# Substitutions in a nanobody against a ferredoxin subunit

The target is the ferredoxin subunit of a non-heme iron oxygenase from an Anaerolineae bacterium.

Target sequence: MIQRIKVAKVHQVKPGQSRFVQVDGHAVALFNIDGIYFGLDNTCPHSRGPLSEGRLSGNKITCPWHGAQFEVPTGKCLAGPATEDVKTYSVHVENDSIFIEVP

Starting nanobody, the first reference: QVQLVESGGGLVQAGGSLRLSCAASGSISGFIGMGWYRQAPGKQRELVAAIYNNGQTYYADSVKGRFTISRDNAKNTVYLQMNSLKPGDTAVYYCNLRLRVGDRQYDYWGQGTQVTVSS

A model of the two together, with the target as the first chain:
Amino acid sequence: MIQRIKVAKVHQVKPGQSRFVQVDGHAVALFNIDGIYFGLDNTCPHSRGPLSEGRLSGNKITCPWHGAQFEVPTGKCLAGPATEDVKTYSVHVENDSIFIEVP
Amino acid sequence: QVQLVESGGGLVQAGGSLRLSCAASGSISGFIGMGWYRQAPGKQRELVAAIYNNGQTYYADSVKGRFTISRDNAKNTVYLQMNSLKPGDTAVYYCNLRLRVGDRQYDYWGQGTQVTVSS
């Protein structure tokens, strides 16, 4: 069964910012790209670096450990050393609250 | 066993418009989103626009205000209305469908449709 869990308020994650959130045992990197929120698994598939602590430039997040790059809206791997895509989480905004869907 | 069929590409003069369509057929379960990518010769494929299961849309900065993505849920079809086209929009445009089945996410890609914008 899919759950929608409140993780933040919109003002807590401004455009161009990322935030780590723990959602029912899932470590999620939450991103705000031009007012649109996206969620990715926080663990870089290369060496488990924390994506929420990386550099967000446009719609791309660069892992802070070895520089693997991912397309935030889709989780797709764009540049190594990672070779796998990152899992995505659906993000919803209702009444200025941000919710993430988890299984 | 999902097939994506793109249409609507072609040659157009700068300032003109085109509408791309992408129809998905086969068993669609676990819909996450659909979108359009483009790739010009010698450049990396880039995400142009996407529409998600919650109705939210995303646009690349280079196309905001000129392109509009929409979805007909009954037909499993997405459209990309491209207005005020520029020579820099010239590329092969690919439709992408993302699904989630269990813990796995799957991508499906169309074969691409050429858009050429002449000055």

Structures and binding changes alike are computed, the changes being read from how a structure prediction model rates each variant's interface; nothing here is measured. Residues are numbered sequentially along each chain, not by an antibody scheme.

## Trial 1: Q105->D

Does Q105->D impair binding of this binder to the target? Q105 sits in CDR3 and hydrogen-bonds to the target's T88, through both its side chain and its backbone.

Result: No, it improves predicted binding, by a plain margin. D105 joins the reference. It makes only slight contact with the target's K87 and T88, while the binder's N53 gains a hydrogen bond to S90. An acid near K87 probably suits the local positive charge.

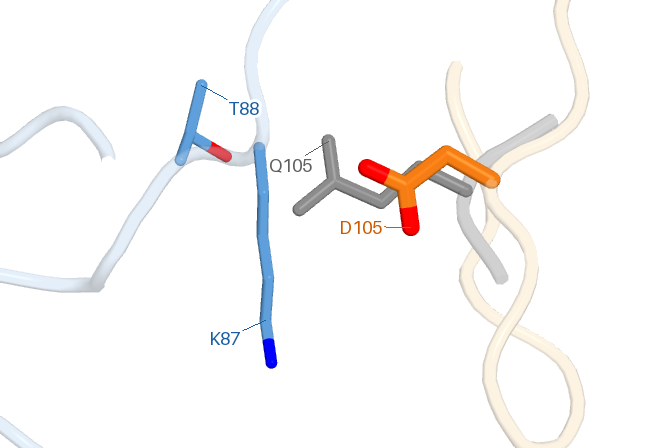
Q105->D in close-up, with the old side chain gray, the new one orange and the target's K87 and T88 blue. These views use one predicted model apiece and draw its polar contacts as dashes; a bond that most other predictions lack is treated as absent in the text.

## Trial 2: N53->Q/Y58->R/D107->F

I would like to ask, if you don't mind, whether N53->Q/Y58->R/D107->F is bad news for the binding of the binder. In CDR2, N53 hydrogen-bonds to the target's S90, and Y58 packs against F38, N59 and P73 while hydrogen-bonding to N59. In CDR3, D107 forms a salt bridge with K76, with D85 also near.

Result: Yes, it's bad news, and the predicted loss is large. The reference stands. The model settles on no reliable pose, so new contacts can't be read. Losing the acid that pairs with K76 may contribute, but the three substitutions are not separated.

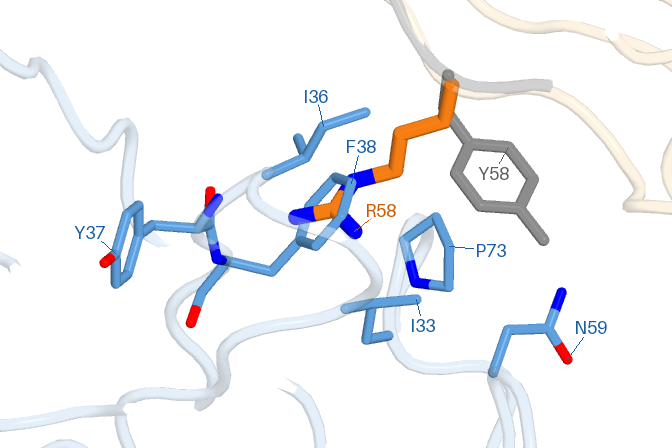
Y58->R, laid onto the earlier design's pose, near the target's I33, I36, Y37, F38, N59 and P73.

## Trial 3: Q56->F/R98->S/R100->S

Is Q56->F/R98->S/R100->S an upgrade? Q56, in CDR2, packs on the target's I36. In CDR3, R98 forms a salt bridge with D85 despite K76 nearby, and R100 lies along K87 and hydrogen-bonds to the backbone of T88.

Result: No, a downgrade, and a large one by prediction. The reference is unchanged. The placement is too uncertain to show what the new residues touch. Serine carries no charge, so the lost pairing with D85 is one plausible cause among the three changes.

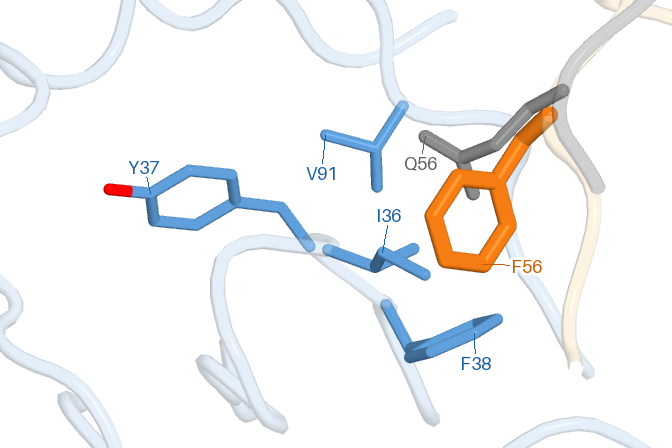
Q56->F, laid onto the earlier design's pose, near the target's I36, Y37, F38 and V91.

## Trial 4: I32->L/G33->F/T57->A

Does I32->L/G33->F/T57->A impair binding of this binder to the target? In CDR1, I32 only grazes the target's T88 and G33 has no steady contact. In CDR2, T57 lightly touches I36.

Result: No, predicted binding improves, and by a large margin. L32, F33 and A57 join D105 in the reference. F33 now packs on T74, while L32 and A57 keep their light contacts and N53 loses its bond to S90. The new aromatic contact likely helps, though the trial doesn't isolate it.

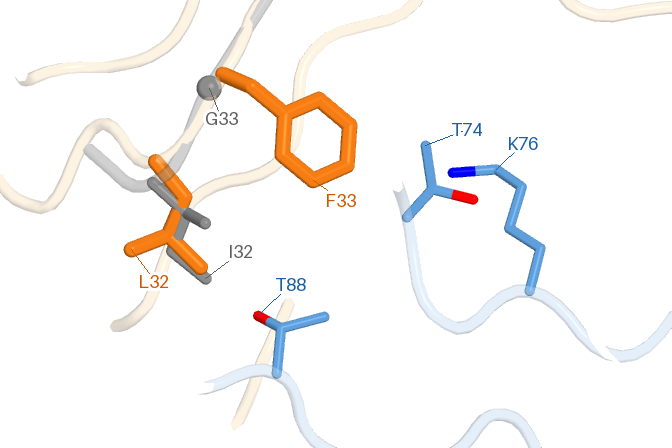
G33->F and I32->L in close-up, with the target's T74, K76 and T88.

## Trial 5: F33->D/Y58->F/N96->T

I would like to ask whether F33->D/Y58->F/N96->T is bad news for the binding of the binder. F33 packs on the target's T74; Y58 covers F38, N59 and P73 and hydrogen-bonds to N59; N96, in CDR3, hydrogen-bonds to K76.

Result: Yes, bad news: a large predicted loss. All three substitutions are dropped. No dependable pose emerges to explain it. Swapping an aromatic ring for a charge at position 33 is a possible cause, as is losing the Y58 hydroxyl, and the trial can't choose between them.

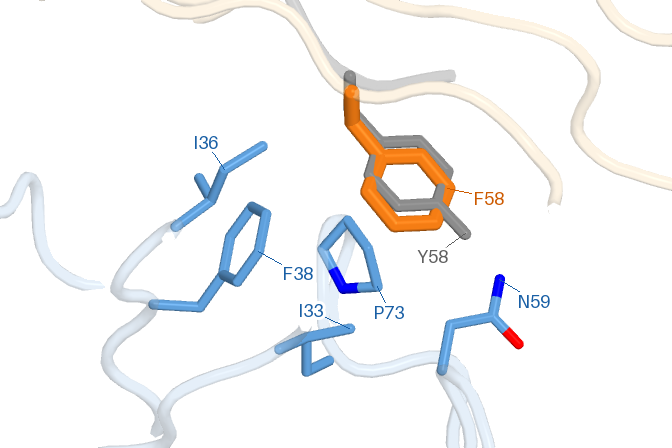
Y58->F in close-up, with the target's I33, I36, F38, N59 and P73.

## Trial 6: Y52->N/N96->L/D107->G

Is Y52->N/N96->L/D107->G an upgrade? Y52, in CDR2, packs on the target's F38, and its side chain hydrogen-bonds to the backbone of P73. N96 and D107 both engage K76, the first by a hydrogen bond, the second by a salt bridge.

Result: No, a downgrade, with a large loss expected. The reference holds. The modelled complex is too unsure for contacts to be assigned. Together the changes remove an aromatic ring and an acid, either of which could matter.

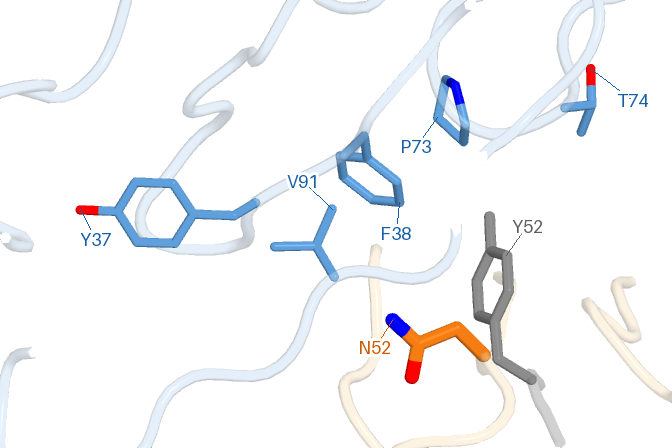
Y52->N in close-up, with the target's Y37, F38, P73, T74 and V91.

## Trial 7: Y52->F/N53->Y/Y58->E

Does Y52->F/N53->Y/Y58->E impair binding of this binder to the target? Y52 and Y58 both pack on the target's F38; Y52 also bonds to the backbone of P73, and Y58 to N59. N53 lies only at the edge of S90.

Result: Yes, predicted binding is badly impaired. None of the three is kept. The model can't place the variant with confidence. A negative charge at position 58, beside F38 and P73, is a likely misfit, but it is not tested alone.

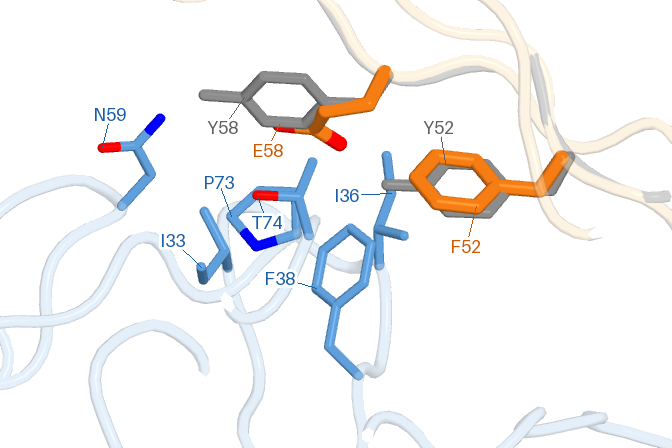
Y58->E and Y52->F, laid onto the earlier design's pose, near the target's I33, I36, F38, N59, P73 and T74.

## Trial 8: R98->F

Is R98->F bad news for the binding of the binder, if you don't mind my asking? R98 forms a salt bridge with the target's D85 and hydrogen-bonds to the backbone of T74, with the like-charged K76 close by.

Result: Yes, it's bad news, with a large predicted loss from this one substitution. R98 stays. The new pose is unreliable, but phenylalanine can't form the salt bridge, which probably accounts for much of the loss.

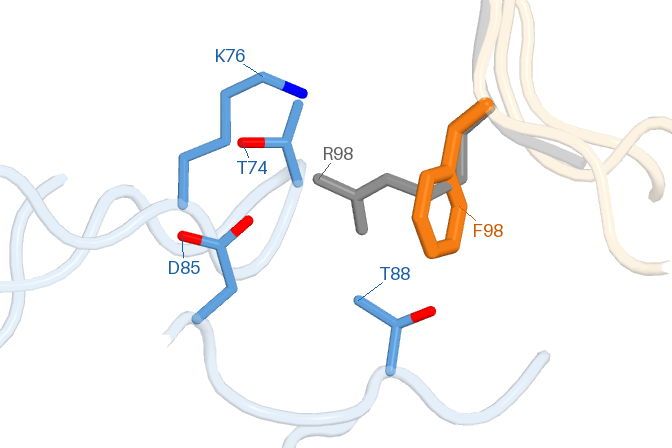
R98->F, laid onto the earlier design's pose, near the target's T74, K76, D85 and T88.

## Trial 9: Y52->D/Y58->N/R100->V

Is Y52->D/Y58->N/R100->V an upgrade? The two tyrosines pack on the target's F38 and hydrogen-bond to P73's backbone and to N59. R100 packs along K87 and hydrogen-bonds to T88, both side chain and backbone.

Result: No, a downgrade, and a large one as modelled. The reference remains. No trustworthy pose is available. Both aromatic rings are gone from the surface around F38, a reasonable though unproven explanation.

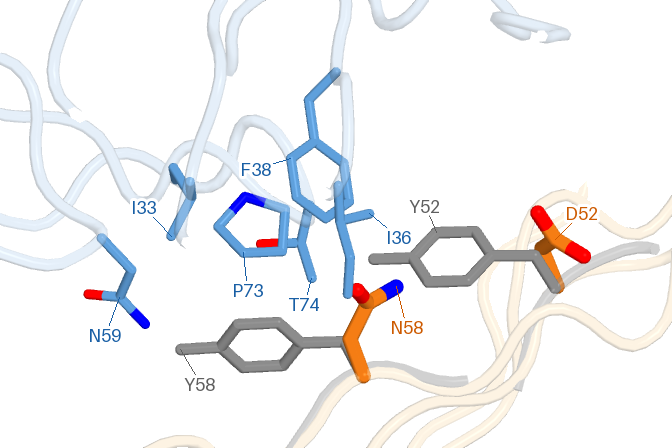
Y58->N and Y52->D, laid onto the earlier design's pose, near the target's I33, I36, F38, N59, P73 and T74.

## Trial 10: F33->L/N54->V/R98->G

Does F33->L/N54->V/R98->G impair binding of this binder to the target? F33 packs on the target's T74, N54 (CDR2) packs on H92, and R98 bonds to D85 and to the backbone of T74.

Result: Yes, predicted binding is strongly impaired, and the reference stays. L33 and V54 keep their packing, and N53 regains its bond to S90, but G98 has no steady contact. The missing arginine is the likeliest cause, in line with trial 8.

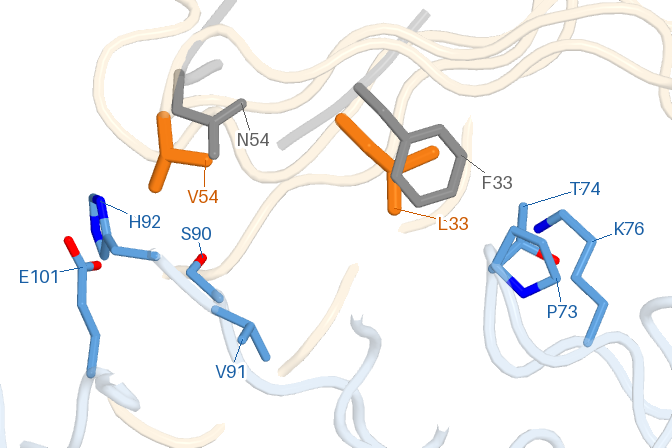
N54->V and F33->L in close-up, with the target's P73, T74, K76, S90, V91, H92 and E101.

## Trial 11: N96->S

I would like to ask whether N96->S is bad news for the binding of the binder. N96 hydrogen-bonds to the target's K76.

Result: No, neither good nor bad by prediction. The substitution is not carried forward. S96, with its shorter side chain, has no steady contact. The N96 bond seems to add little, perhaps because D107 still pairs with K76.

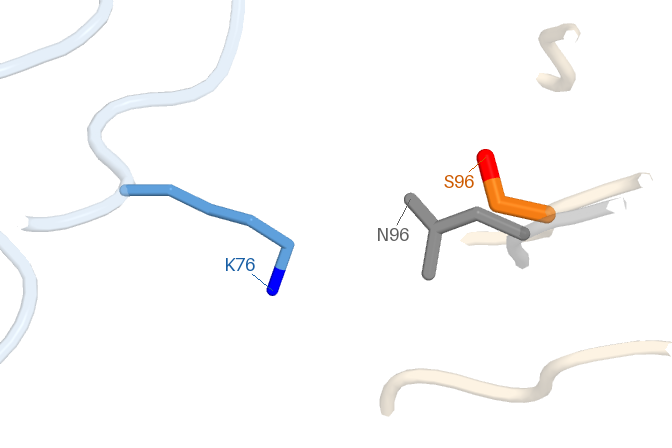
N96->S in close-up, with the target's K76.

## Trial 12: Y52->M/Q56->W/Y58->V

Is Y52->M/Q56->W/Y58->V an upgrade? Y52 and Y58 pack on the target's F38 and hydrogen-bond to P73's backbone and N59; Q56 packs on I36.

Result: No, a downgrade, with a large predicted loss. The reference keeps its CDR2. The binder shifts on the target: W56 spreads over I36, Y37 and V93, M52 keeps only P73, and V58 keeps F38 and P73. Neither M52 nor V58 can replace a tyrosine's hydrogen bond, which may outweigh the extra tryptophan contact.

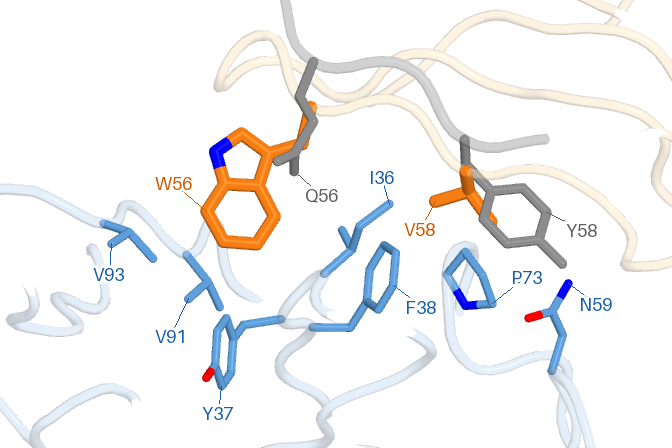
Y58->V and Q56->W in close-up, with the target's I36, Y37, F38, N59, P73, V91 and V93.

## Trial 13: L32->N/F33->A/Y52->F

Does L32->N/F33->A/Y52->F impair binding of this binder to the target? L32 grazes the target's T88, F33 packs on T74, and Y52 packs on F38 and bonds to P73's backbone.

Result: Yes, predicted binding is greatly impaired. The reference is untouched. F52 still packs on F38 and P73 but loses the hydrogen bond, A33 loses T74, and the binder's W109 comes away from K76. N53 regains S90. Alanine is probably too small to replace F33, though the loss is shared among three changes.

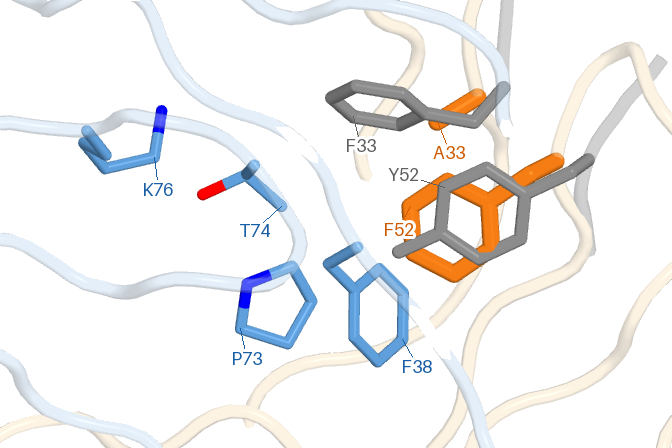
Y52->F and F33->A in close-up, with the target's F38, P73, T74 and K76.

## Trial 14: Y52->N

Is Y52->N bad news for the binding of the binder, if I may ask? This time Y52, with its packing on the target's F38 and its bond to the backbone of P73, changes alone.

Result: Yes, bad news: a plain predicted loss. Y52 stays. N52 has no steady contact with the target. Asparagine is smaller and lacks the ring, which likely explains the lost packing.

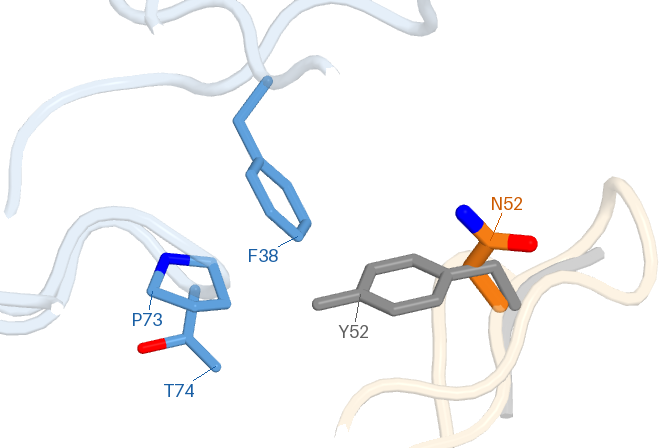
Y52->N in close-up, with the target's F38, P73 and T74.

## Trial 15: V101->R

Is V101->R an upgrade? V101 lies in CDR3 but has no steady contact with the target.

Result: No, more of a sidegrade, as predicted binding hardly moves. V101 stays in the reference. R101 finds no steady contact either, so the added charge probably has nothing on the target to act on.

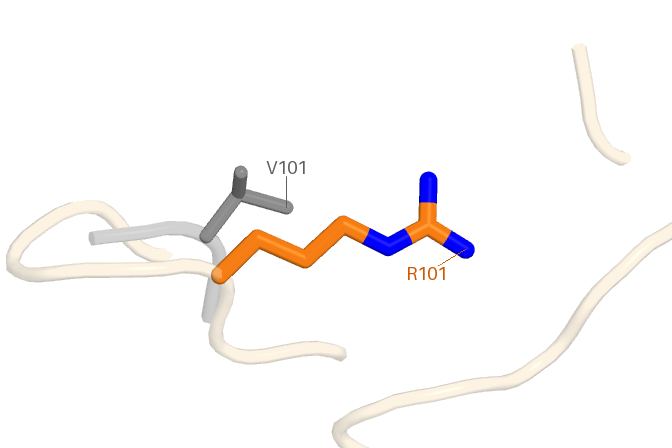
V101->R in close-up, with no target residue near enough to be drawn.

## Trial 16: Q56->F/Y58->Q/D107->E

Does Q56->F/Y58->Q/D107->E impair binding of this binder to the target? Q56 packs on the target's I36, Y58 on F38, N59 and P73 with a bond to N59, and D107 pairs with K76.

Result: Yes, binding is predicted to be heavily impaired. The reference carries on. The pose is too doubtful to interpret. E107 keeps the negative charge, so the missing Y58 ring is a more natural suspect, without being proven.

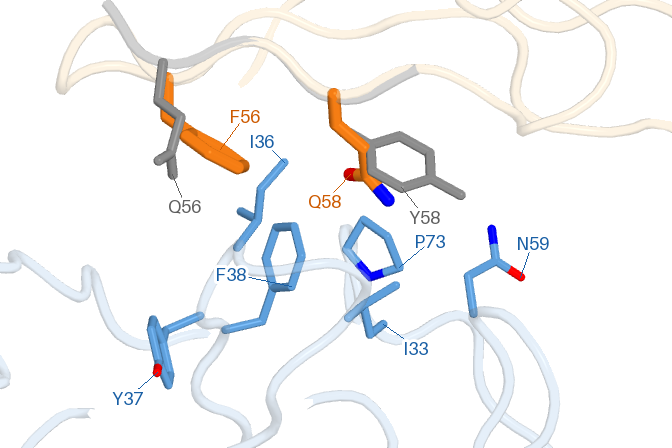
Y58->Q and Q56->F, laid onto the earlier design's pose, near the target's I33, I36, Y37, F38, N59 and P73.

## Trial 17: L32->F/Y52->L/N96->Q

May I ask whether L32->F/Y52->L/N96->Q is bad news for the binding of the binder? L32 grazes the target's T88, Y52 packs on F38 and bonds to P73's backbone, and N96 bonds to K76.

Result: Yes, bad news, with a large predicted loss. The reference is kept. F32 gains packing on T88 and S90, N53 bonds to S90, and Y58 reaches I36. Against that, L52 keeps only F38, Q96 has no steady contact, Q56 leaves I36, and R98 loses its salt bridge with D85. That lost charge pairing probably costs more than the new packing gives.

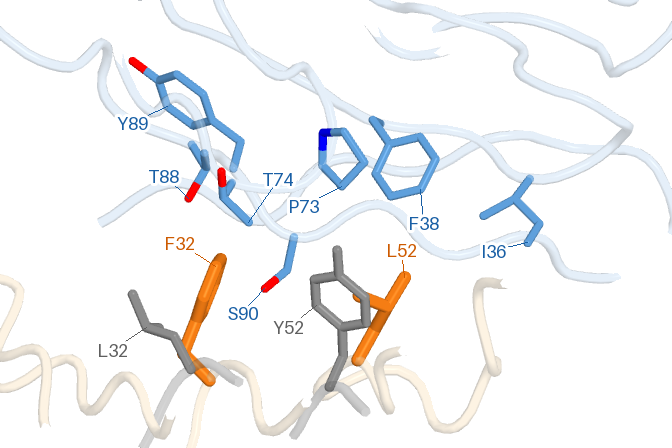
Y52->L and L32->F in close-up, with the target's I36, F38, P73, T74, T88, Y89 and S90.

## Trial 18: N54->Q

Is N54->Q an upgrade? N54 packs on the target's H92.

Result: No, more of a sidegrade: predicted binding is about the same. N54 stays. Q54 still packs on H92 and adds a hydrogen bond to the backbone of V91. The contacts don't explain why this extra bond brings no gain.

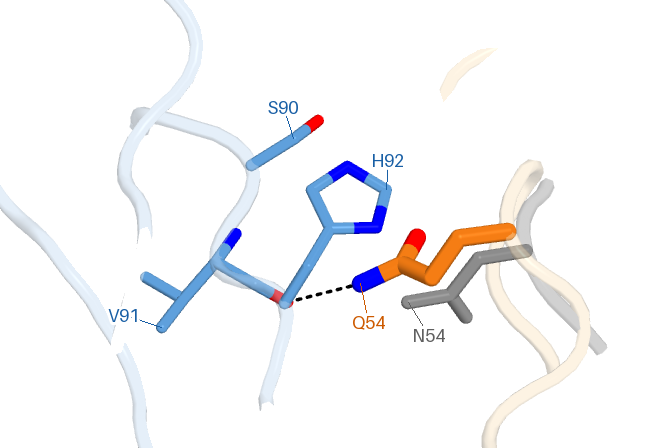
N54->Q in close-up, with the target's S90, V91 and H92.

## The best design

The overall best is the reference set in trial 4, carrying Q105->D and I32->L/G33->F/T57->A. It is predicted to bind far better than the starting nanobody.

Final sequence: QVQLVESGGGLVQAGGSLRLSCAASGSISGFLFMGWYRQAPGKQRELVAAIYNNGQAYYADSVKGRFTISRDNAKNTVYLQMNSLKPGDTAVYYCNLRLRVGDRDYDYWGQGTQVTVSS

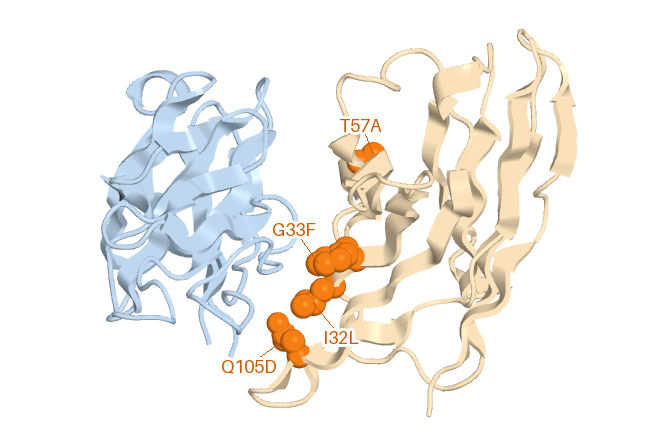
The whole final complex, target pale blue and binder pale orange, with the side chains that differ from the start as orange spheres.

## What this target wants from a binder

The predictions favor an arginine at position 98, facing the target's D85. Losing it alone is costly, and both groups that remove it also fail. They also favor a tyrosine at 52, against F38 and P73: asparagine alone is worse, and every group that changes Y52 loses heavily.

Other positions carry more doubt, because they change only in company. Y58 is best kept as tyrosine, since all six replacements sit in losing groups. D107, facing K76, and R100, beside K87 and T88, also look worth keeping. At 33, a phenylalanine on T74 arrives with a large gain, and leucine, alanine and aspartate there all appear in losing groups. An acid at 105, near K87, is favored on its own evidence.

Some positions leave room. N96->S, N54->Q and V101->R each change little alone, so a hydrogen bond gained or lost is not a reliable guide by itself.

What to avoid, then, is stripping the arginine from D85, thinning the tyrosines around F38 and P73, or trading these anchors for extra bulk elsewhere, as with W56 and F32.